Target, the minor capsid protein: MSVKVTIKLDKTKISNLEKASQKAFEMTVEAVLSDIKTSAVVPKDTGELERSGFVDTSQIKNMIASIVFDTPYARRLYWHPEFNFRTDKNINAQGKWMQMYLDGDKQKFIKETYMNFLKMLSKGLIK

Starting nanobody, numbered sequentially along its chain: EVQLVESGGGLVQPGGSLRLSCTASGMVSRIVLMGWYRQAPGNQRELAATIFISGRTEYADSVKGRFTISRDKNTVYLQMNSLKPEDTAVYYCHLGIISPTGPVPEYWGQGTQVTVSS

Backbone model:
């Protein structure tokens, strides 16, 4: 059974930049997946778990997106941070490898990344 | 410093096919997206196709069904089928990454000419 972390952005008051805001959010979720993989935090033996990571944008118009790791064992590993994970392949391998983006030290990363993407996309719309 | 090297452009008849490739080299990490933009003479540079780190893709309406973008590690490909004279342009490779300390860096290739003419 897969493990799923949902990222929400509750404030969508920007009417004249609504498409730029949605695109910036979409890119931010992609950046979070990239940061997870490059942080070497996903438990790794064959790499199947890490490769299973994908982004679900089916609710992107509501500024809701999810990052999903989809293997039979993903949920077990995610919710058992007390396990002794091998670190010879991913040096920071751990459980709850997405939790720091929701309530930890990576919340700032999400906010800053979103603002940077929004600035980039707004340059073509605002002179 | 990141360097993008494109190849695969050329002259082709209408209805023909070309395959562009672009390899990112240097200190490449934290890729968010790679893609292709194109610029015809007298026009602004426009998006043709993007592929994200997740494997999701986006296409300009003018190329949907004819162009296919794909990525293998640091190399992005654009398969262009059923080419039309309107596809004549310089095609630029594009890379977006996460910066650890600031704005999202964008990198651009030097461009490769695609000419569709009978």
């Amino acid at each position: 059974m897969s493990v799923k972390v949902t990222i929400k952005l509750d404030k969508t008051k920007i009417s004249n930049l609504e498409k730029a805001s949605q695109k910036a959010f979409e890119m931010t979720v992609e950046a979070v997946l990239s940061d997870i993989k490059t942080s070497a935090v996903v438990p790794k033996d064959t790499g199947e778990l890490e490769r299973s990571g994908f982004v679900d944008t089916s609710q992107i118009k509501n500024m809701i997106a999810s990052i999903v790791f989809d293997t039979p064992y993903a949920r077990r590993l995610y919710w058992h941070p007390e396990f002794n994970f091998r670190t010879d392949k991913n040096i920071n391998a751990q459980g709850k490898w997405m939790q720091m983006y929701l309530d930890g030290d990576k919340q700032k990363f999400i906010k800053e990344t979103y603002m940077n993407f929004l600035k980039m996309l707004s340059k073509g719309l605002i002179k | 410093e990141v360097q993008l090297v494109e190849s695969g452009g050329g002259l082709v008849q209408p209805g023909g096919s070309l395959r562009l490739s672009c390899t990112a080299s240097g200190m490449v990490s934290r890729i968010v997206l790679m893609g292709w933009y194109r610029q015809a003479p007298g026009n602004q540079r426009e998006l043709a196709a993007t592929i994200f780190i997740s494997g999701r893709t986006e296409y300009a309406d003018s190329v949907k069904g004819r162009f296919t973008i794909s990525r293998d590690k640091n190399t992005v490909y654009l398969q262009m089928n059923s080419l039309k004279p309107e596809d004549t342009a310089v095609y630029y490779c594009h890379l977006g990454i996460i910066s650890p300390t600031g704005p999202v860096p964008e990198y651009w290739g030097q461009g490769t000419q695609v000419t569709v003419s009978s």

All structures and binding outcomes here are computed predictions, not measurements.

## Candidate 1: L33P

Should I expect L33P to leave binding intact, or change it?

Prediction: Change it, much for the worse. The binder's L33, in CDR1, only grazes target M27, yet proline leaves no reliable pose. So light a contact hardly explains this; proline may distort the backbone supporting the loop.

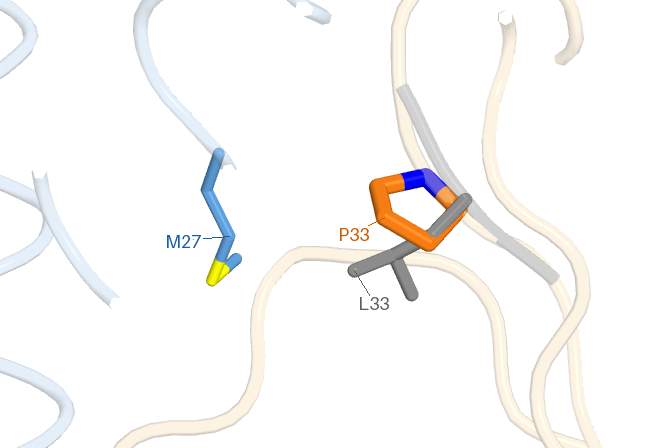
L33P overlaid on the parent's pose near target M27, with the old side chain gray, the new one orange and target residues blue. Throughout, dashed lines are the polar contacts of just the one model drawn; some don't hold up in repeat predictions, and the text doesn't count them.

## Candidate 2: R30L

Gain, loss or no change from R30L?

Prediction: A large loss. The binder's R30, in CDR1, forms a salt bridge with target D35 and rests against T38. With leucine, the complex cannot be modelled with confidence, probably because an uncharged side chain cannot pair with the aspartate.

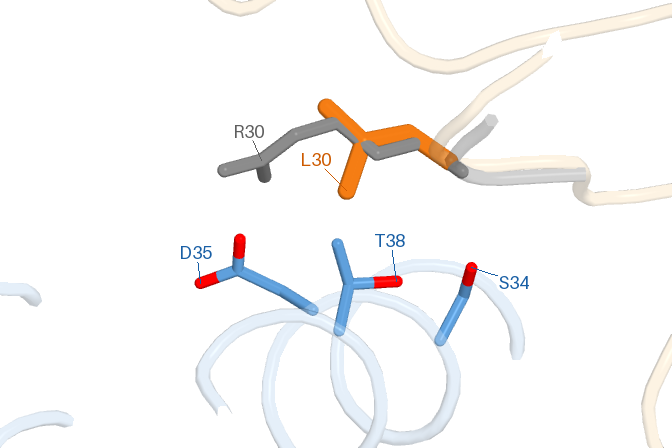
R30L beside target S34, D35 and T38.

## Candidate 3: S54Y

Verdict on S54Y?

Prediction: Highly detrimental. The binder's S54, in CDR2, hydrogen-bonds to target E30 through both backbone and side chain, and touches target V55. Tyrosine yields no dependable pose. It also has a hydroxyl, but its ring is likely too bulky to fit where serine sits.

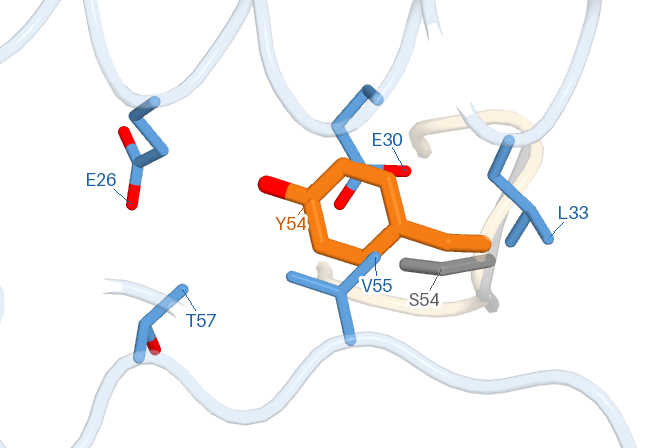
S54Y overlaid on the parent's pose, with target E26, E30, L33, V55 and T57.

## Candidate 4: I98V

Should I expect I98V to preserve binding, or alter it?

Prediction: Alter it, for the better. The binder's I98, in CDR3, packs against target A31 and F109. Valine keeps these contacts and adds target T113, suggesting that a smaller hydrophobic side chain settles more easily against these helices. I98V joins the parent sequence, the best design so far and the base for further mutations.

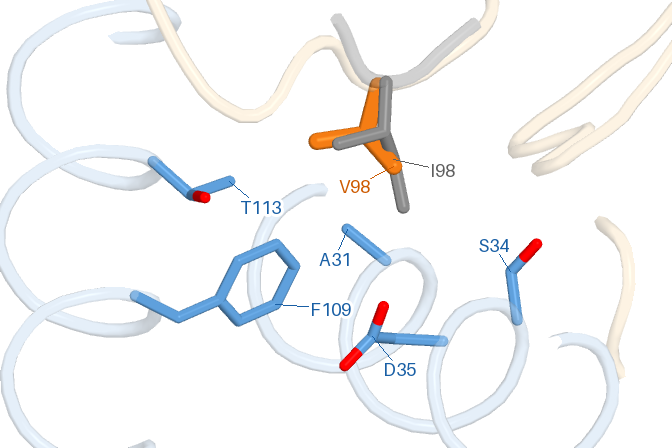
I98V among target A31, S34, D35, F109 and T113.

## Candidate 5: I53V

Does I53V bring a gain, a loss or no change?

Prediction: Essentially no change. At binder position 53, in CDR2, isoleucine and valine both lie against the target's E30, L33 and S34. The extra carbon of isoleucine appears dispensable, but removing it offers no clear advantage, so the parent sequence keeps I53.

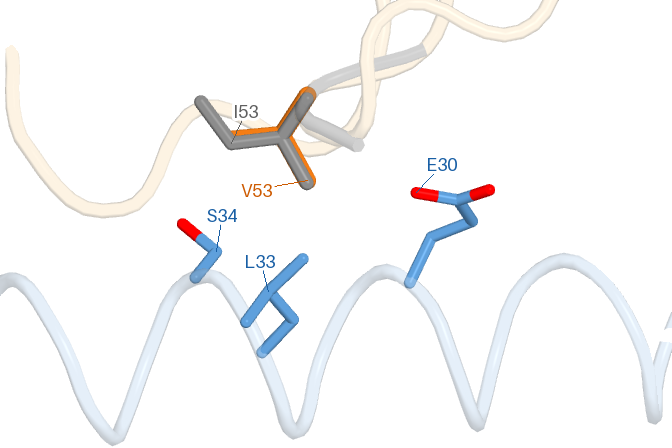
I53V against target E30, L33 and S34.

## Candidate 6: R56H

What is the verdict on R56H?

Prediction: Strongly detrimental. The binder's R56, in CDR2, makes salt bridges with target E26 and E30 and leans on T57. Histidine gives no trustworthy pose. Shorter and mostly uncharged at neutral pH, it is presumably a poor partner for these glutamates.

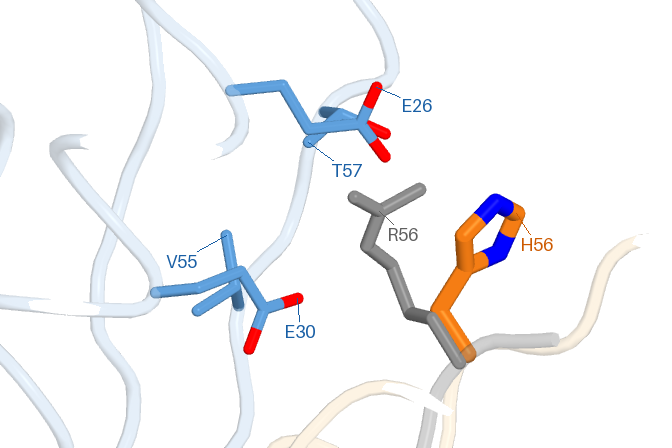
R56H near target E26, E30, V55 and T57.

## Candidate 7: R56K

Should I expect binding to stay the same with R56K, or change?

Prediction: Change, for the worse. Lysine retains the salt bridge to target E26 and hydrogen-bonds to T57, but loses the bridge to E30. Positive charge seems to do only part of the job: arginine's broad guanidinium group can span neighboring carboxylates more readily than lysine's compact amine.

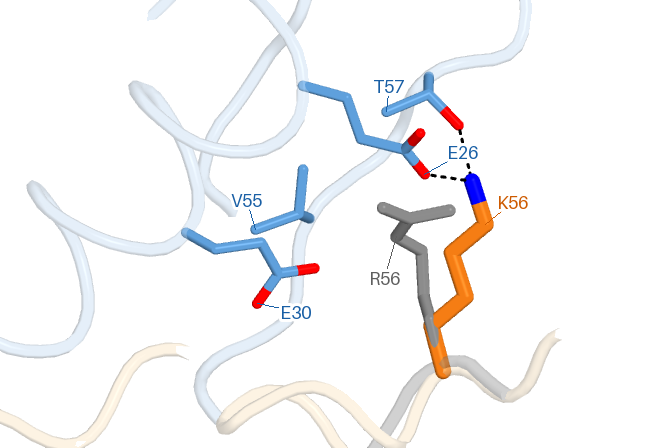
R56K with target E26, E30, V55 and T57.

## Candidate 8: I31V

Gain, loss or no change from I31V?

Prediction: No appreciable change. The binder's I31, in CDR1, hydrogen-bonds to target S34 through its backbone, and valine does the same. A similar branched, hydrophobic side chain apparently holds that backbone just as well. The parent sequence retains I31.

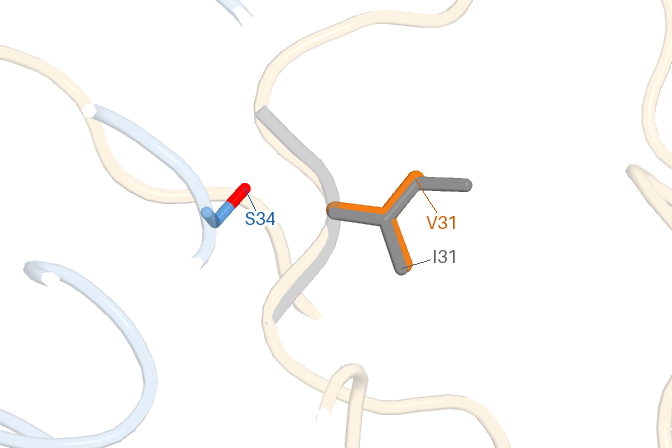
I31V next to target S34.

## Candidate 9: I31N

Verdict on I31N?

Prediction: Very detrimental. Asparagine could in principle make the same backbone bond to target S34, yet no convincing pose emerges. The contacts alone do not explain this. Perhaps the hydrophobic side chain helps to shape CDR1 in a way that a polar amide cannot.

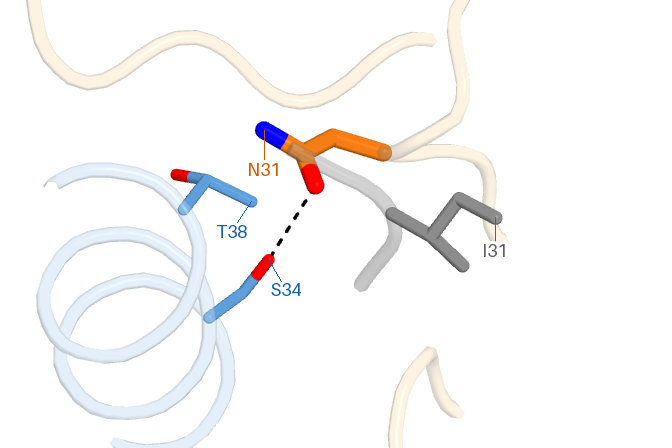
I31N near target S34 and T38.

## Candidate 10: V98K

Should I expect V98K to leave binding intact, or change it?

Prediction: Change it, greatly for the worse. The binder adopts a different pose. Where valine nestled against target A31, F109 and T113, lysine touches and hydrogen-bonds to target S39 and lies near the like charge of K106. The largely nonpolar patch probably cannot accommodate a long, charged side chain.

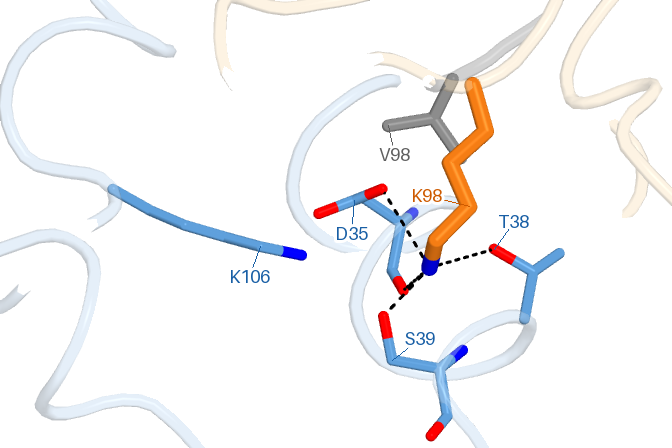
V98K with the old binder overlaid on the new pose, showing target D35, T38, S39 and K106.

## Candidate 11: F52H

Is F52H a gain, a loss or no change?

Prediction: A heavy loss. The binder's F52, in CDR2, lies against target E30. Histidine is also aromatic, but produces no credible pose. Its smaller, more polar ring may be unable to supply the packing that phenylalanine provides.

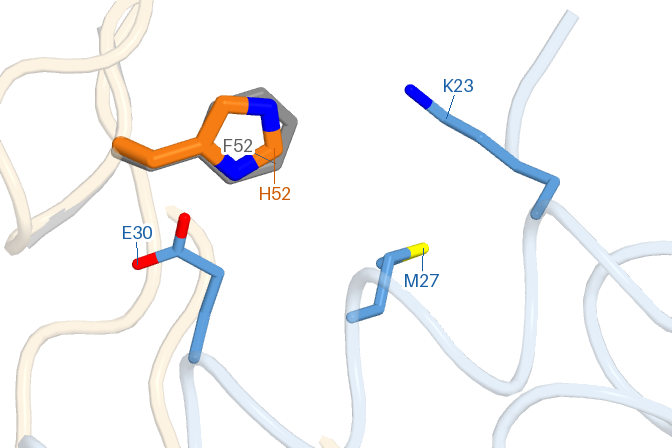
F52H beside target K23, M27 and E30.

## Candidate 12: F52K

And the verdict on F52K?

Prediction: Detrimental. Lysine still packs against target E30, but forms no salt bridge with it and brings positive charge close to target K23. Elsewhere, binder V104 loses contact with target M120. Lysine's carbon chain may partly stand in for the nonpolar ring, preserving a pose where histidine does not, while its charge likely carries a cost.

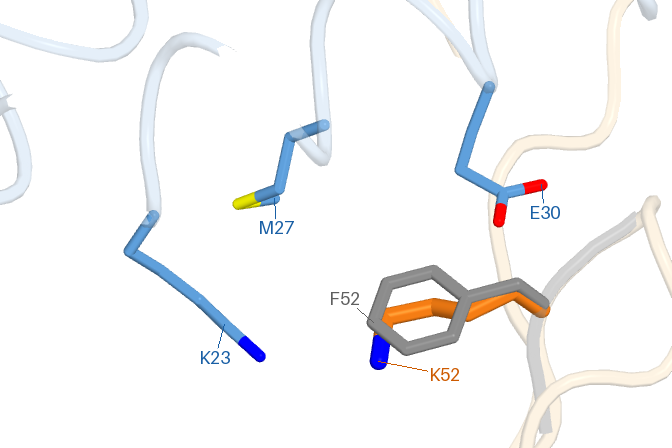
F52K with target K23, M27 and E30.

## Candidate 13: R56Q

Should I expect R56Q to preserve binding, or alter it?

Prediction: Alter it, much for the worse. With glutamine, the binder has no reliable placement. An amide can donate hydrogen bonds, but lacks the charge and reach that presumably let arginine bridge target E26 and E30.

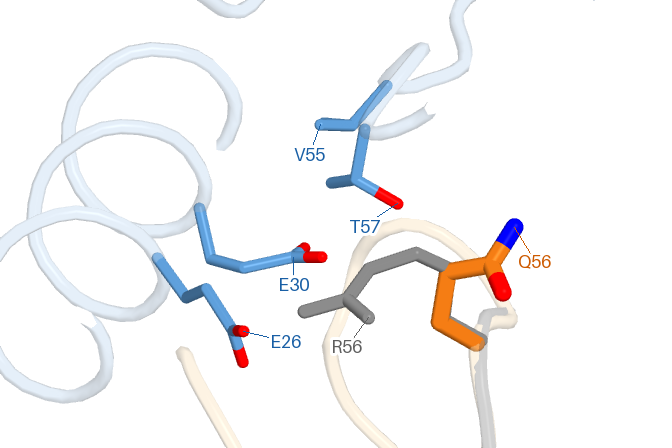
R56Q overlaid on the parent's pose, with target E26, E30, V55 and T57.

## Candidate 14: R56Y

Gain, loss or no change from R56Y?

Prediction: A large loss. Tyrosine offers size and a hydroxyl but cannot replace the salt bridges to target E26 and E30, and the pose becomes uncertain. Of the replacements tried here, only lysine sustains a pose, which points to a need for positive charge.

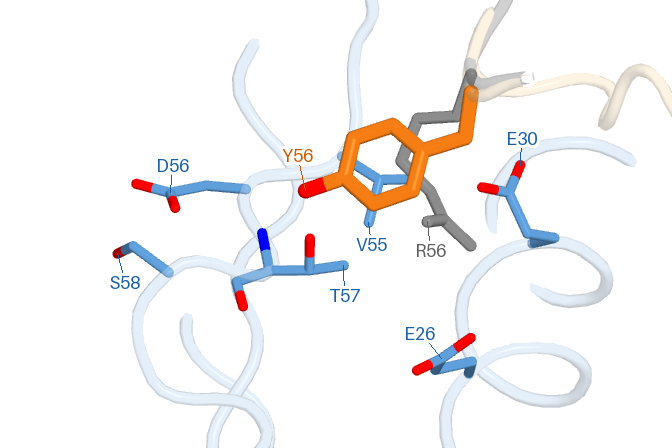
R56Y overlaid on the parent's pose, with target E26, E30, V55, D56, T57 and S58.

## Candidate 15: I31G

Verdict on I31G?

Prediction: Severely detrimental. Glycine removes the side chain, and no dependable pose remains. Taken with valine and asparagine, this suggests that a branched hydrophobic residue steadies CDR1 so that its backbone can meet target S34.

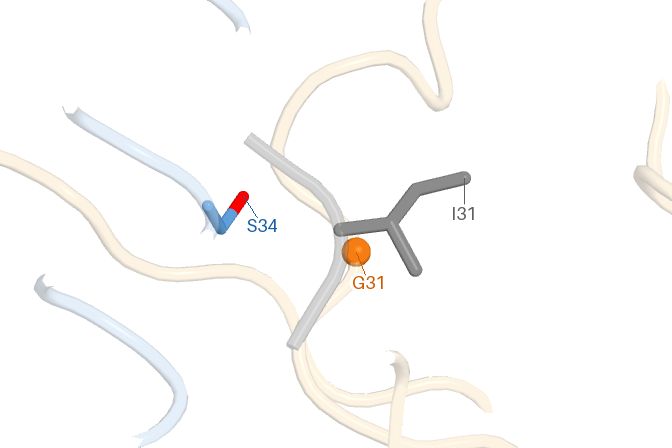
I31G next to target S34.

## Candidate 16: I53L

Should I expect binding to stay the same with I53L, or change?

Prediction: Change, sharply for the worse. Isoleucine fits against the target's E30, L33 and S34, whereas its isomer leucine cannot be placed with confidence. Shape is the likely reason: isoleucine and the tolerated valine both branch at the beta carbon, while leucine branches farther out.

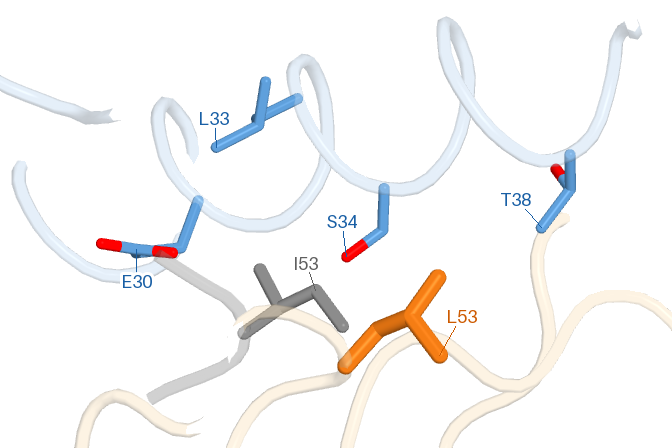
I53L among target E30, L33, S34 and T38.

## Candidate 17: P105T

Does P105T bring a gain, a loss or no change?

Prediction: A gain. Neither proline nor threonine at this CDR3 position touches the target consistently, so the effect seems indirect, perhaps through a freer loop. Binder G102 moves its backbone hydrogen bond from target N116 to T113, and binder V104 gains one to N116. Binder R30 adds packing against target D35, while binder R56 loses its contact with target T57. P105T joins I98V in the parent sequence.

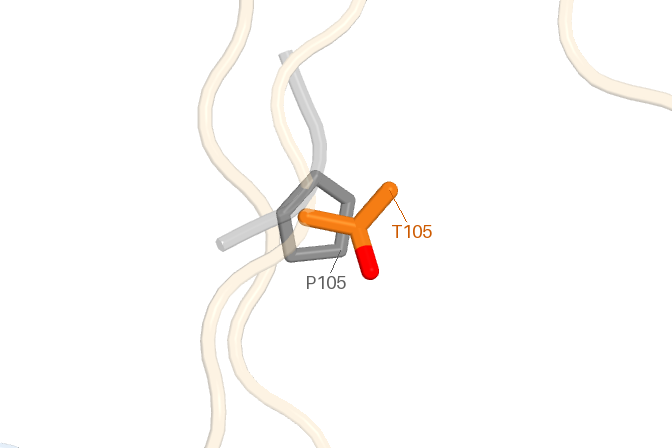
P105T, with no target residue close enough to be drawn.

## Candidate 18: P103I

What is the verdict on P103I?

Prediction: Beneficial. The binder's P103, in CDR3, brushes target E112 and N116, and isoleucine brushes only N116. Binder V32 now reaches target F117, and the backbone bond from binder G102 returns from target T113 to N116. Binder V104 gives up its backbone bond to N116, and binder R30 its added packing against target D35. These exchanges do not clearly explain the improvement, though the loop may be settling differently. P103I is kept.

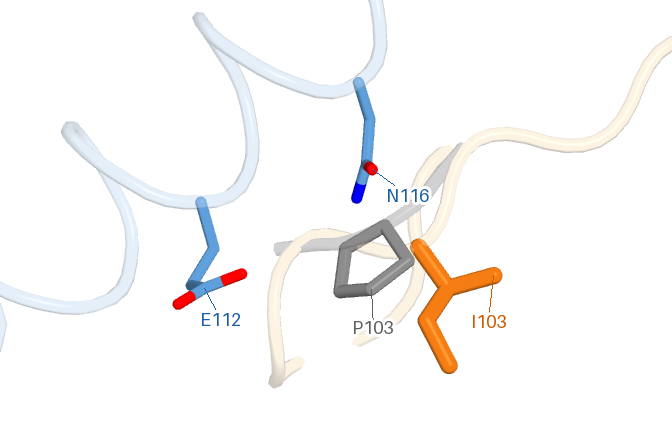
P103I near target E112 and N116.

## What this target wants

The best design combines I98V, P103I and P105T. It is predicted to bind far better than the starting nanobody, with a confidently modelled interface.

Final sequence: EVQLVESGGGLVQPGGSLRLSCTASGMVSRIVLMGWYRQAPGNQRELAATIFISGRTEYADSVKGRFTISRDKNTVYLQMNSLKPEDTAVYYCHLGIVSPTGIVTEYWGQGTQVTVSS

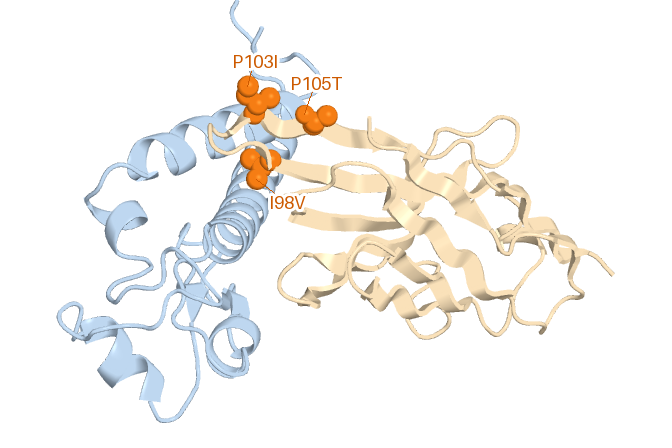
The whole final complex, with the target pale blue, the binder pale orange and the side chains that differ from the start as orange spheres.

The predictions favor keeping the binder's CDR1 and CDR2 matched to the helical face that carries target E26, E30, S34 and D35. Binder R30 pairs with target D35, and binder R56 spans target E26 and E30, where even lysine falls short. Around target E30, the binder does best with a nonpolar ring at position 52, a small hydrogen-bonding serine at 54, and isoleucine or valine at 53. Isoleucine or valine also suits binder position 31, whose backbone meets target S34.

In CDR3, the predictions favor a small hydrophobic residue at binder position 98, facing target A31 and F109, along with isoleucine at 103 and threonine at 105 in place of proline. Binder G102 and V104 hold this loop against target N116 and F117, although neither position is varied here.

The mutations to avoid, by these predictions, are those that remove the charge at binder position 30 or 56, put lysine at 52 or 98, or place histidine at 52. Asparagine or glycine at binder position 31, proline at 33, leucine at 53 and a bulky ring at 54 are likewise disfavored.